# Side-chain replacements in a nanobody against shikimate kinase

The target is shikimate kinase from Planctomycetota: MPTLPLRRHIILMGLRASGKSTLGAETALLLGVPFVDLDDRTRAILGDPTVAKAFERVGEPGFRAAESTALAEALAQPPQVIALGGGTPTAPRAADALAAARRESRALLVFLDLPLELLAERLAAHQGDRPSLTGRGVVEEIEDVARMRRPLYAALAELRFFEPLRATALVSIITSQVGSDSSSTRG

The starting nanobody, numbered sequentially like the target, is: QVKLQESGGGLVQPGESLTLSCAVSVRSFSSYSMGWYRQAPGKQREMVASIFPSGRTKYLDSVKGRFTVSRDNTKNTVKLQMNSLKPEDTAIYYCNANNRFGPGGLDYWGQGTQVTVSS

Co-folded model of the target and the binder:
Amino acid sequence: MPTLPLRRHIILMGLRASGKSTLGAETALLLGVPFVDLDDRTRAILGDPTVAKAFERVGEPGFRAAESTALAEALAQPPQVIALGGGTPTAPRAADALAAARRESRALLVFLDLPLELLAERLAAHQGDRPSLTGRGVVEEIEDVARMRRPLYAALAELRFFEPLRATALVSIITSQVGSDSSSTRG
Amino acid sequence: QVKLQESGGGLVQPGESLTLSCAVSVRSFSSYSMGWYRQAPGKQREMVASIFPSGRTKYLDSVKGRFTVSRDNTKNTVKLQMNSLKPEDTAIYYCNANNRFGPGGLDYWGQGTQVTVSS
Repeated sequence: MPTLPLRRHIILMGLRASGKSTLGAETALLLGVPFVDLDDRTRAILGDPTVAKAFERVGEPGFRAAESTALAEALAQPPQVIALGGGTPTAPRAADALAAARRESRALLVFLDLPLELLAERLAAHQGDRPSLTGRGVVEEIEDVARMRRPLYAALAELRFFEPLRATALVSIITSQVGSDSSSTRG
Repeated sequence: QVKLQESGGGLVQPGESLTLSCAVSVRSFSSYSMGWYRQAPGKQREMVASIFPSGRTKYLDSVKGRFTVSRDNTKNTVKLQMNSLKPEDTAIYYCNANNRFGPGGLDYWGQGTQVTVSS
């Protein structure tokens, strides 16, 4: 059976290690639409081999300018799944574009608001060889970043999840949201 | 090429003070979290003090009230003022600059500077 046509972009937001890219890619596959990783698209616009090298070369202002271009291009396409960079909502141009897309019902904004200890655990598991960054230091860094960013994500979000979400569950929620104004997770 | 250069280490007596400094050659320095870590022989590297882009600071419990971290975003430097030094503060002190939660998850370390507090 063909899936129902997607009417809005599905935009995933959250801190690093929240699972935006994995959930996004799986959700896009189930919906039969493209998946866009915004940091990777930004890297491609800048012409660097990695996101790290792009940021090293152009710095924050240059990266955010290219990111705003990448976001505008992604939003101009037919509805798809877009995973934002962790810092995308901190840039005013990007934040305004996201807010407008939500207001115009062109995007459904989803905040993966996972517990900080789970994020710390996931980050520690991927650190590799230098233990100096594990444990207490990572948790304190996550707390500082979350303090700054959670209000921005929450202000944009239409859906907010506090635990890991499976793609099948997200698809079920999206298809049940057709033409409705659900606020059960917003309060 | 990114470079972190620590300075200010040395040999001191208990109760004395030292100031460590780290000069950092990154673009958009103000976007980085800066920190001082230390490693004594046979021990794991531990966070001593961090200063975030927000200006908020965090300290290891055993150094609170004695150590102060600060940053100068115009000179791309971070400093650690170490007062009332104790023999247990003896370690190699490392400067760290990270944008771990930024694009690419950048993480840079200095070569370290030795601090020795004689007993």

All structures and outcomes here come from computational prediction, with no affinity measured.

## L106I and D107E

With L106I and D107E in CDR3, the nanobody ranks better than the starting design. Isoleucine keeps leucine's contacts with target A52, F55 and E56. Whereas D107 has no steady partner, the longer glutamate forms a salt bridge with target R130, a plausible source of the gain. This variant becomes the template, the best design so far, on which the next step builds.

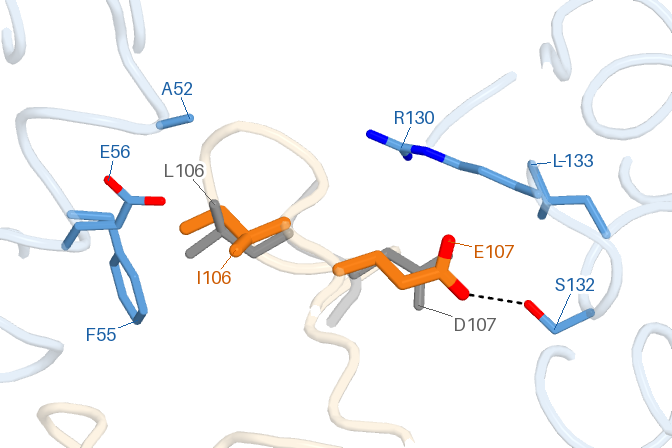
L106I and D107E, with old side chains gray, new ones orange and target residues, including F55 and R130, blue. Throughout, dashed lines are the polar contacts of just the one model drawn; only those that persist from model to model count as bonds in the text.

## N98F and F101L

The CDR3 replacements N98F and F101L are predicted to weaken binding. F98 rests against target E141, which asparagine only grazes. L101 retains the hydrophobic target residues L123, I142 and V145 and adds L15, but loses R16 and a backbone hydrogen bond to R149. Either replacement could be responsible, and neither is kept.

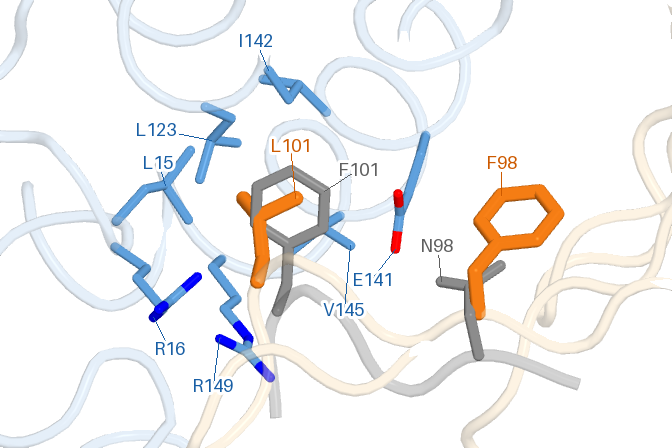
F101L and N98F beside target L123, E141, I142 and V145.

## R56D and N98H

Combining R56D in CDR2 with N98H in CDR3 ranks far worse, and the variant cannot be placed reliably. In the template, R56 pairs with target D144, so an aspartate might substitute repulsion for attraction, although histidine's part is unknown.

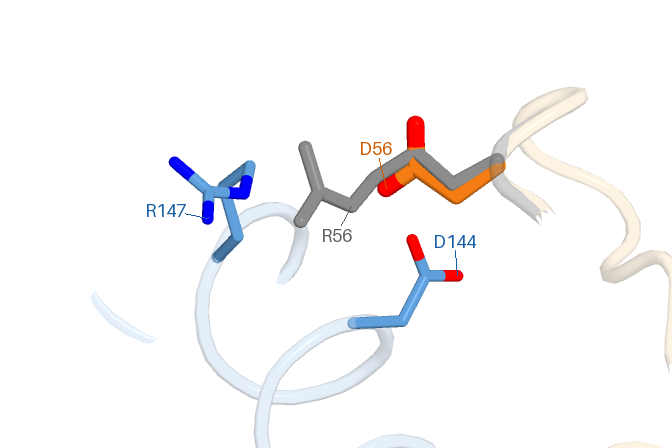
R56D, overlaid on the template's pose, near target D144 and R147.

## S33I, R100S and G105L

S33I in CDR1, with R100S and G105L in CDR3, is expected to reduce affinity sharply. Serine gives up arginine's salt bridge to target E141 and its contact with L133, probably a costly loss. L105 leans on target R16 but loses glycine's backbone hydrogen bond to R130, while binder position 33 remains marginal.

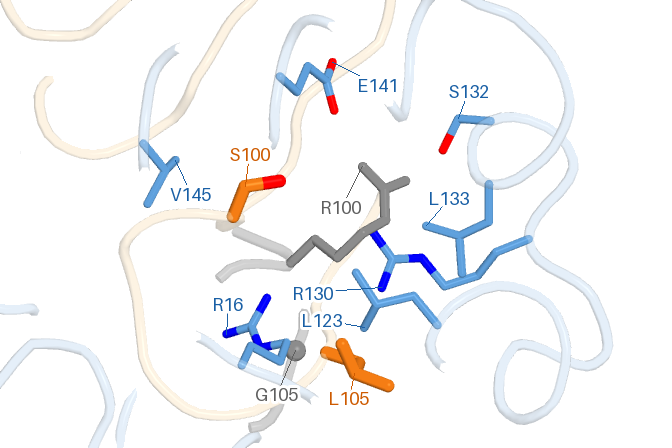
R100S and G105L with target R16, R130, L133 and E141.

## F52Y, R56K and R100A

By the model, F52Y and R56K in CDR2 plus R100A make binding much less likely. Lysine preserves the salt bridge to target D144, but tyrosine loses phenylalanine's contact with that residue. Alanine keeps the backbone hydrogen bond to target R16 while losing E141 and L133, again suggesting that the R100 side chain matters.

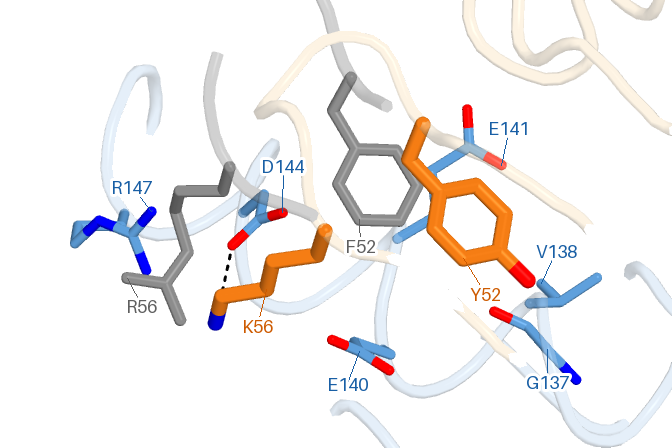
F52Y and R56K near target E141, D144 and R147.

## Y32F, S54R and F101D

The step to Y32F, S54R and F101D, one in each CDR, ranks far worse. D101 gains a salt bridge to target R149 but leaves L123 and I142; a carboxylate probably suits these nonpolar surroundings poorly. R54 trades serine's hydrogen bond to target D144 for contact with M148, and F32 only brushes target F55.

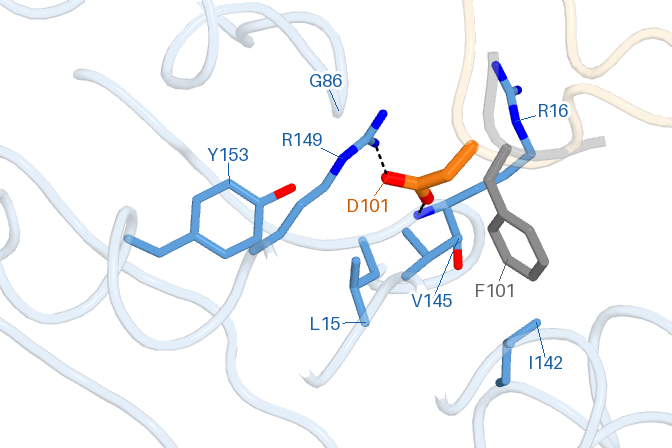
F101D among target R16, I142, V145 and R149.

## G102P and I106V

A large loss of affinity is predicted for G102P and I106V in CDR3. No dependable complex emerges to explain it. The template's G102 hydrogen-bonds through its backbone to target R16, and rigid proline may disallow that loop shape, while valine shortens the side chain facing target F55.

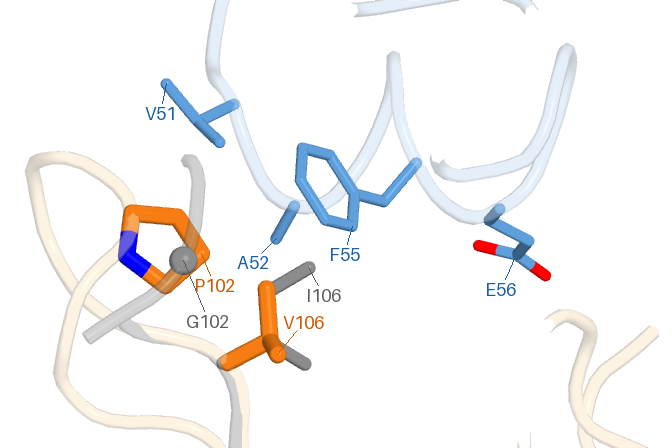
I106V and G102P with target V51, A52, F55 and E56.

## S31K, F101H and G102D

S31K in CDR1, together with F101H and G102D, is predicted to weaken binding greatly. New salt bridges join K31 to target E60 and D102 to target R64 and R149. However, D102 also approaches the like-charged E60, and the more polar H101 loses target R16 and R149. Added ion pairs apparently cannot offset the disturbance to this loop.

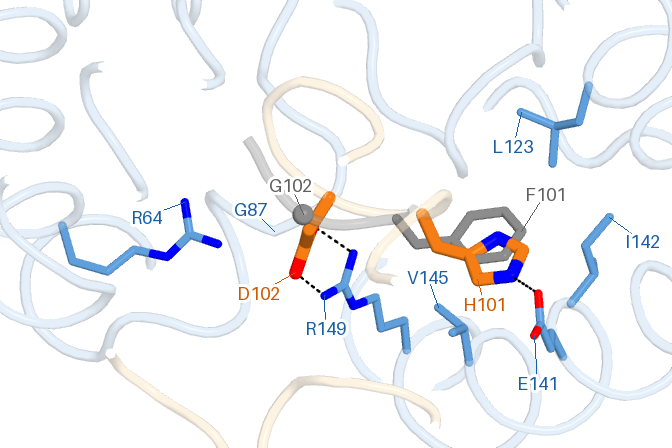
F101H and G102D near target R64, E141 and R149.

## S31T and Y108W

The ranking stays about level with S31T and the CDR3 replacement Y108W. Threonine touches target E60 without serine's hydrogen bond, and tryptophan loses tyrosine's hydrogen bond to target E56. Both bonds seem dispensable, and the template is unchanged.

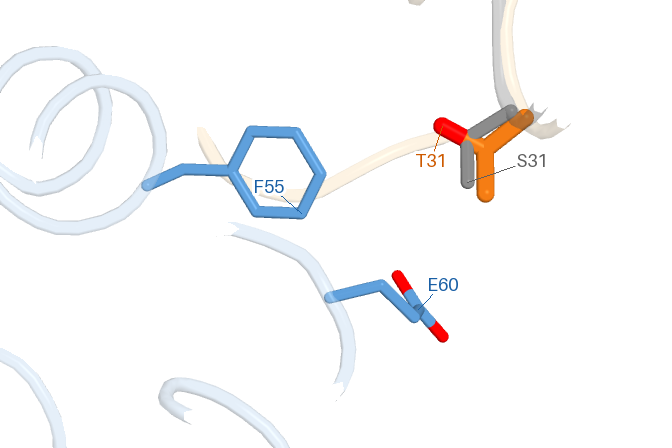
S31T beside target F55 and E60.

## S31G, R56N and I106L

S31G, R56N and I106L leave expected affinity essentially unchanged and are not adopted. Glycine lets go of target E60, and leucine keeps isoleucine's partners. Asparagine hydrogen-bonds to target D144 in place of the salt bridge, a loss perhaps balanced by removing a positive charge near target R147.

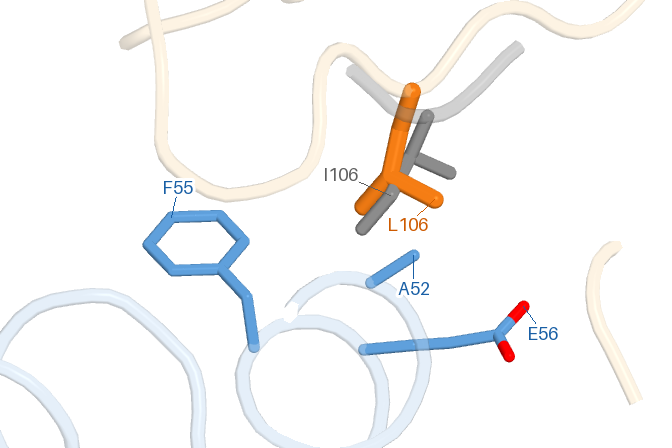
I106L against target A52, F55 and E56.

## F52Q, R100S and E107H

A design carrying F52Q, R100S and E107H is far less likely to bind, by the model. The salt bridges to target E141 and R130 both disappear, and Q52 keeps only target D144. The nanobody shifts, and a new hydrogen bond from H107 to target E141 seems poor compensation.

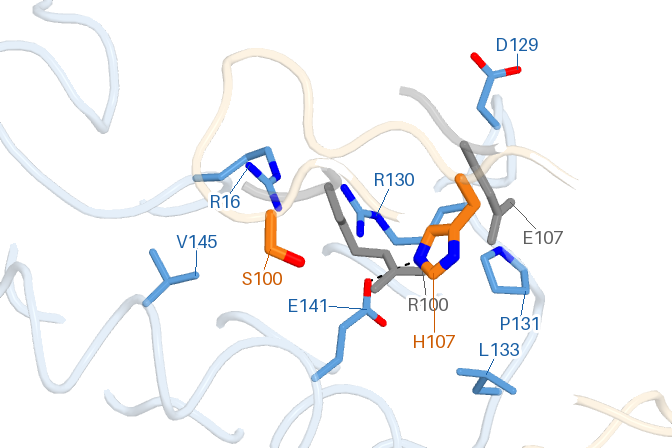
R100S and E107H with target R130, L133 and E141.

## R100S, P103Y and E107Q

Together, R100S, P103Y and E107Q rank far worse, and the model finds no convincing placement. The same two charges are removed, and a bulky tyrosine replaces the proline lying against target F55 and F63. Any of these could contribute.

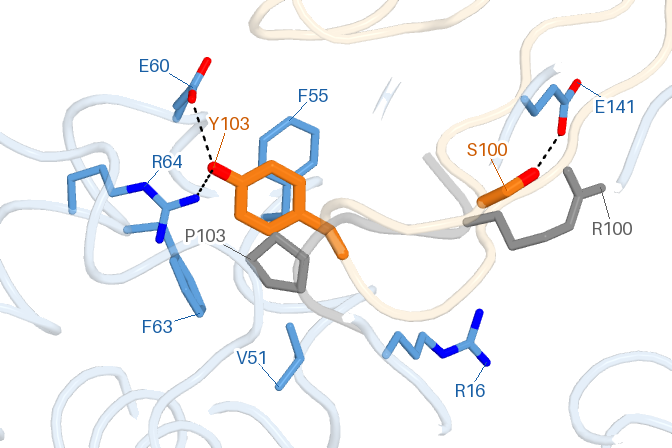
P103Y and R100S with target F55, F63 and E141.

## R56F and I106F

R56F and I106F are expected to reduce affinity. F56 cannot form a salt bridge and hardly reaches target D144. F106 keeps target A52 but loses F55 and E56, suggesting that aromatic bulk fits poorly at these sites.

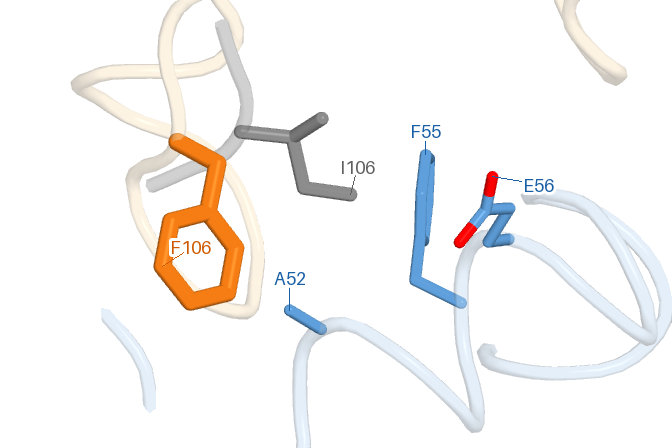
I106F beside target A52, F55 and E56.

## F101L and I106N

F101L and I106N are predicted to strengthen binding. Asparagine gives up target F55 and E56 but hydrogen-bonds to the backbone of A52. L101 holds target L123, I142 and V145, and binder R100 gains a hydrogen bond to target Q127. Because F101L ranks worse when paired with N98F, its own effect is unclear. Both replacements enter the template.

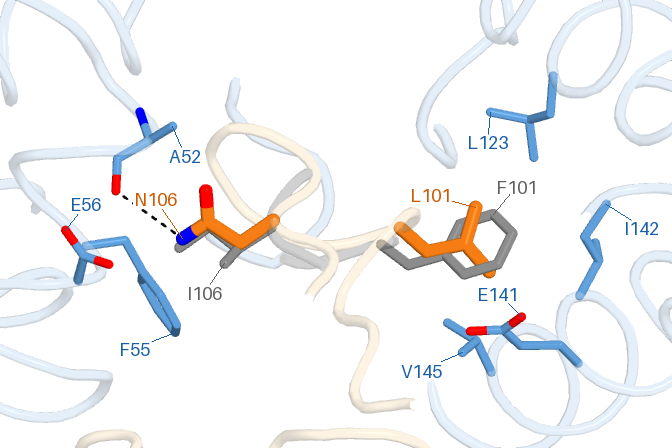
F101L and I106N with target A52, L123, I142 and V145.

## F52N and G104W

Against the new template, F52N and the CDR3 replacement G104W rank far worse, yielding no trustworthy complex. Asparagine removes a ring that covers target E140, E141 and D144, and tryptophan may not fit where glycine skims target R16, V51 and A52.

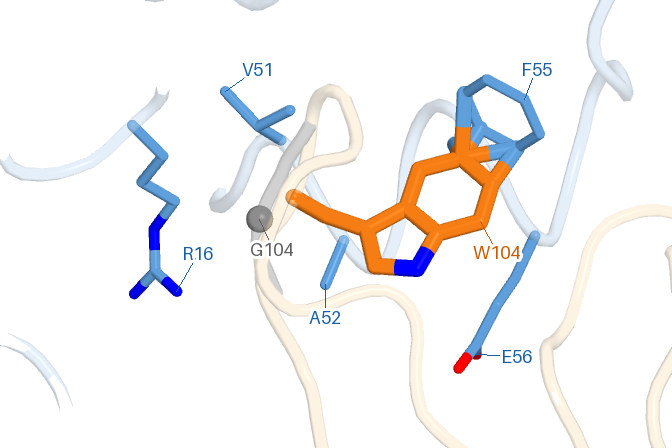
G104W with target R16, V51 and A52.

## F52Y and P103S

Modelled affinity falls steeply with F52Y and P103S. Serine hydrogen-bonds to target D39 and keeps F63, but loses proline's contact with F55. Tyrosine loses target E140, and binder R56 loses its salt bridge to target D144. Poorer packing at either replaced position could explain the fall.

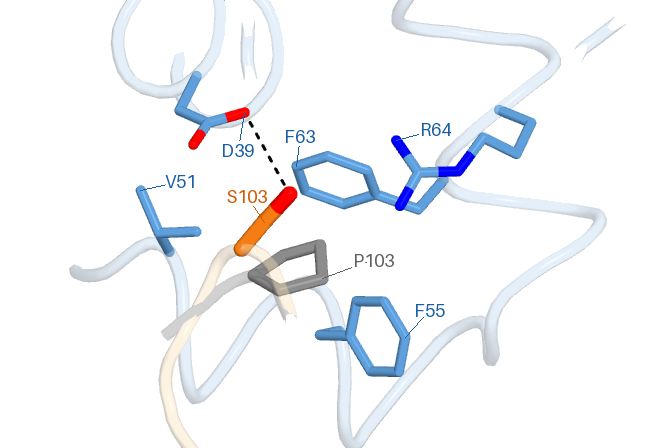
P103S near target D39, F55 and F63.

## K58Y, L101F and G105D

K58Y in CDR2, with L101F and G105D, is expected to enhance affinity. Tyrosine extends lysine's contact with target E140 to R136 and G137. The restored F101 regains target R16 and the backbone hydrogen bond to R149. Where glycine makes little contact, D105 forms salt bridges with target R16 and R130. Each may contribute, and all are kept.

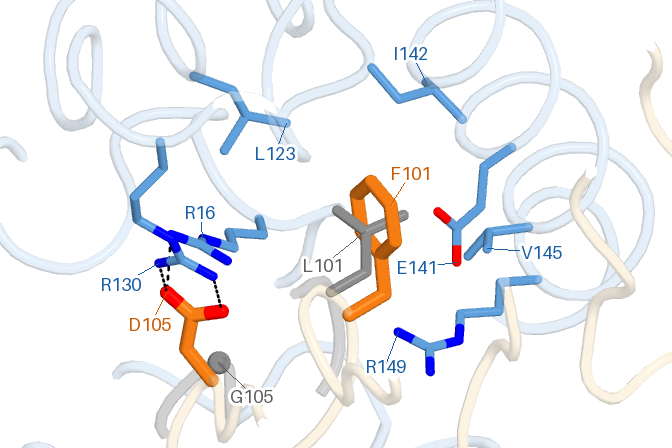
L101F and G105D with target R16, L123, R130 and R149.

## The design with K58Y, G105D, L106N and D107E

The best design overall ranks far better than the start and has a confidently predicted interface: QVKLQESGGGLVQPGESLTLSCAVSVRSFSSYSMGWYRQAPGKQREMVASIFPSGRTYYLDSVKGRFTVSRDNTKNTVKLQMNSLKPEDTAIYYCNANNRFGPGDNEYWGQGTQVTVSS

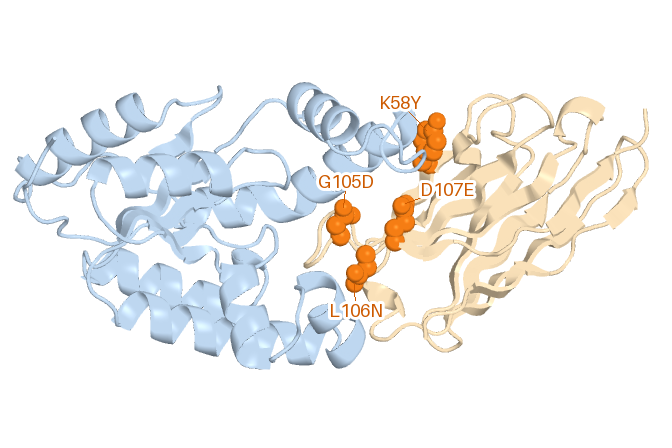
The final complex, with the target pale blue, the binder pale orange and side chains that differ from the start as orange spheres.

## What the target asks of a binder

Since every step combines replacements, the preferences of single positions are inferences. The predictions favor a CDR3 that matches the target's charges, with R100 opposite target E141, D105 engaging target R16 and R130, and E107 also meeting R130. They also favor nonpolar packing: phenylalanine or leucine at binder position 101 against target L123, I142 and V145, and proline at 103 against target F55 and F63.

Binder position 106 accepts leucine, isoleucine or asparagine. In CDR2, the best design lays F52 and Y58 along the target helix around E140, and position 56 appears to need a hydrogen-bond donor for target D144. Binder positions 31 and 108 seem more forgiving.

The predictions disfavor combinations that remove the binder's R100, F52 or P103, put polar or charged side chains at 101, or replace glycine at 102 or 104, even when new salt bridges appear.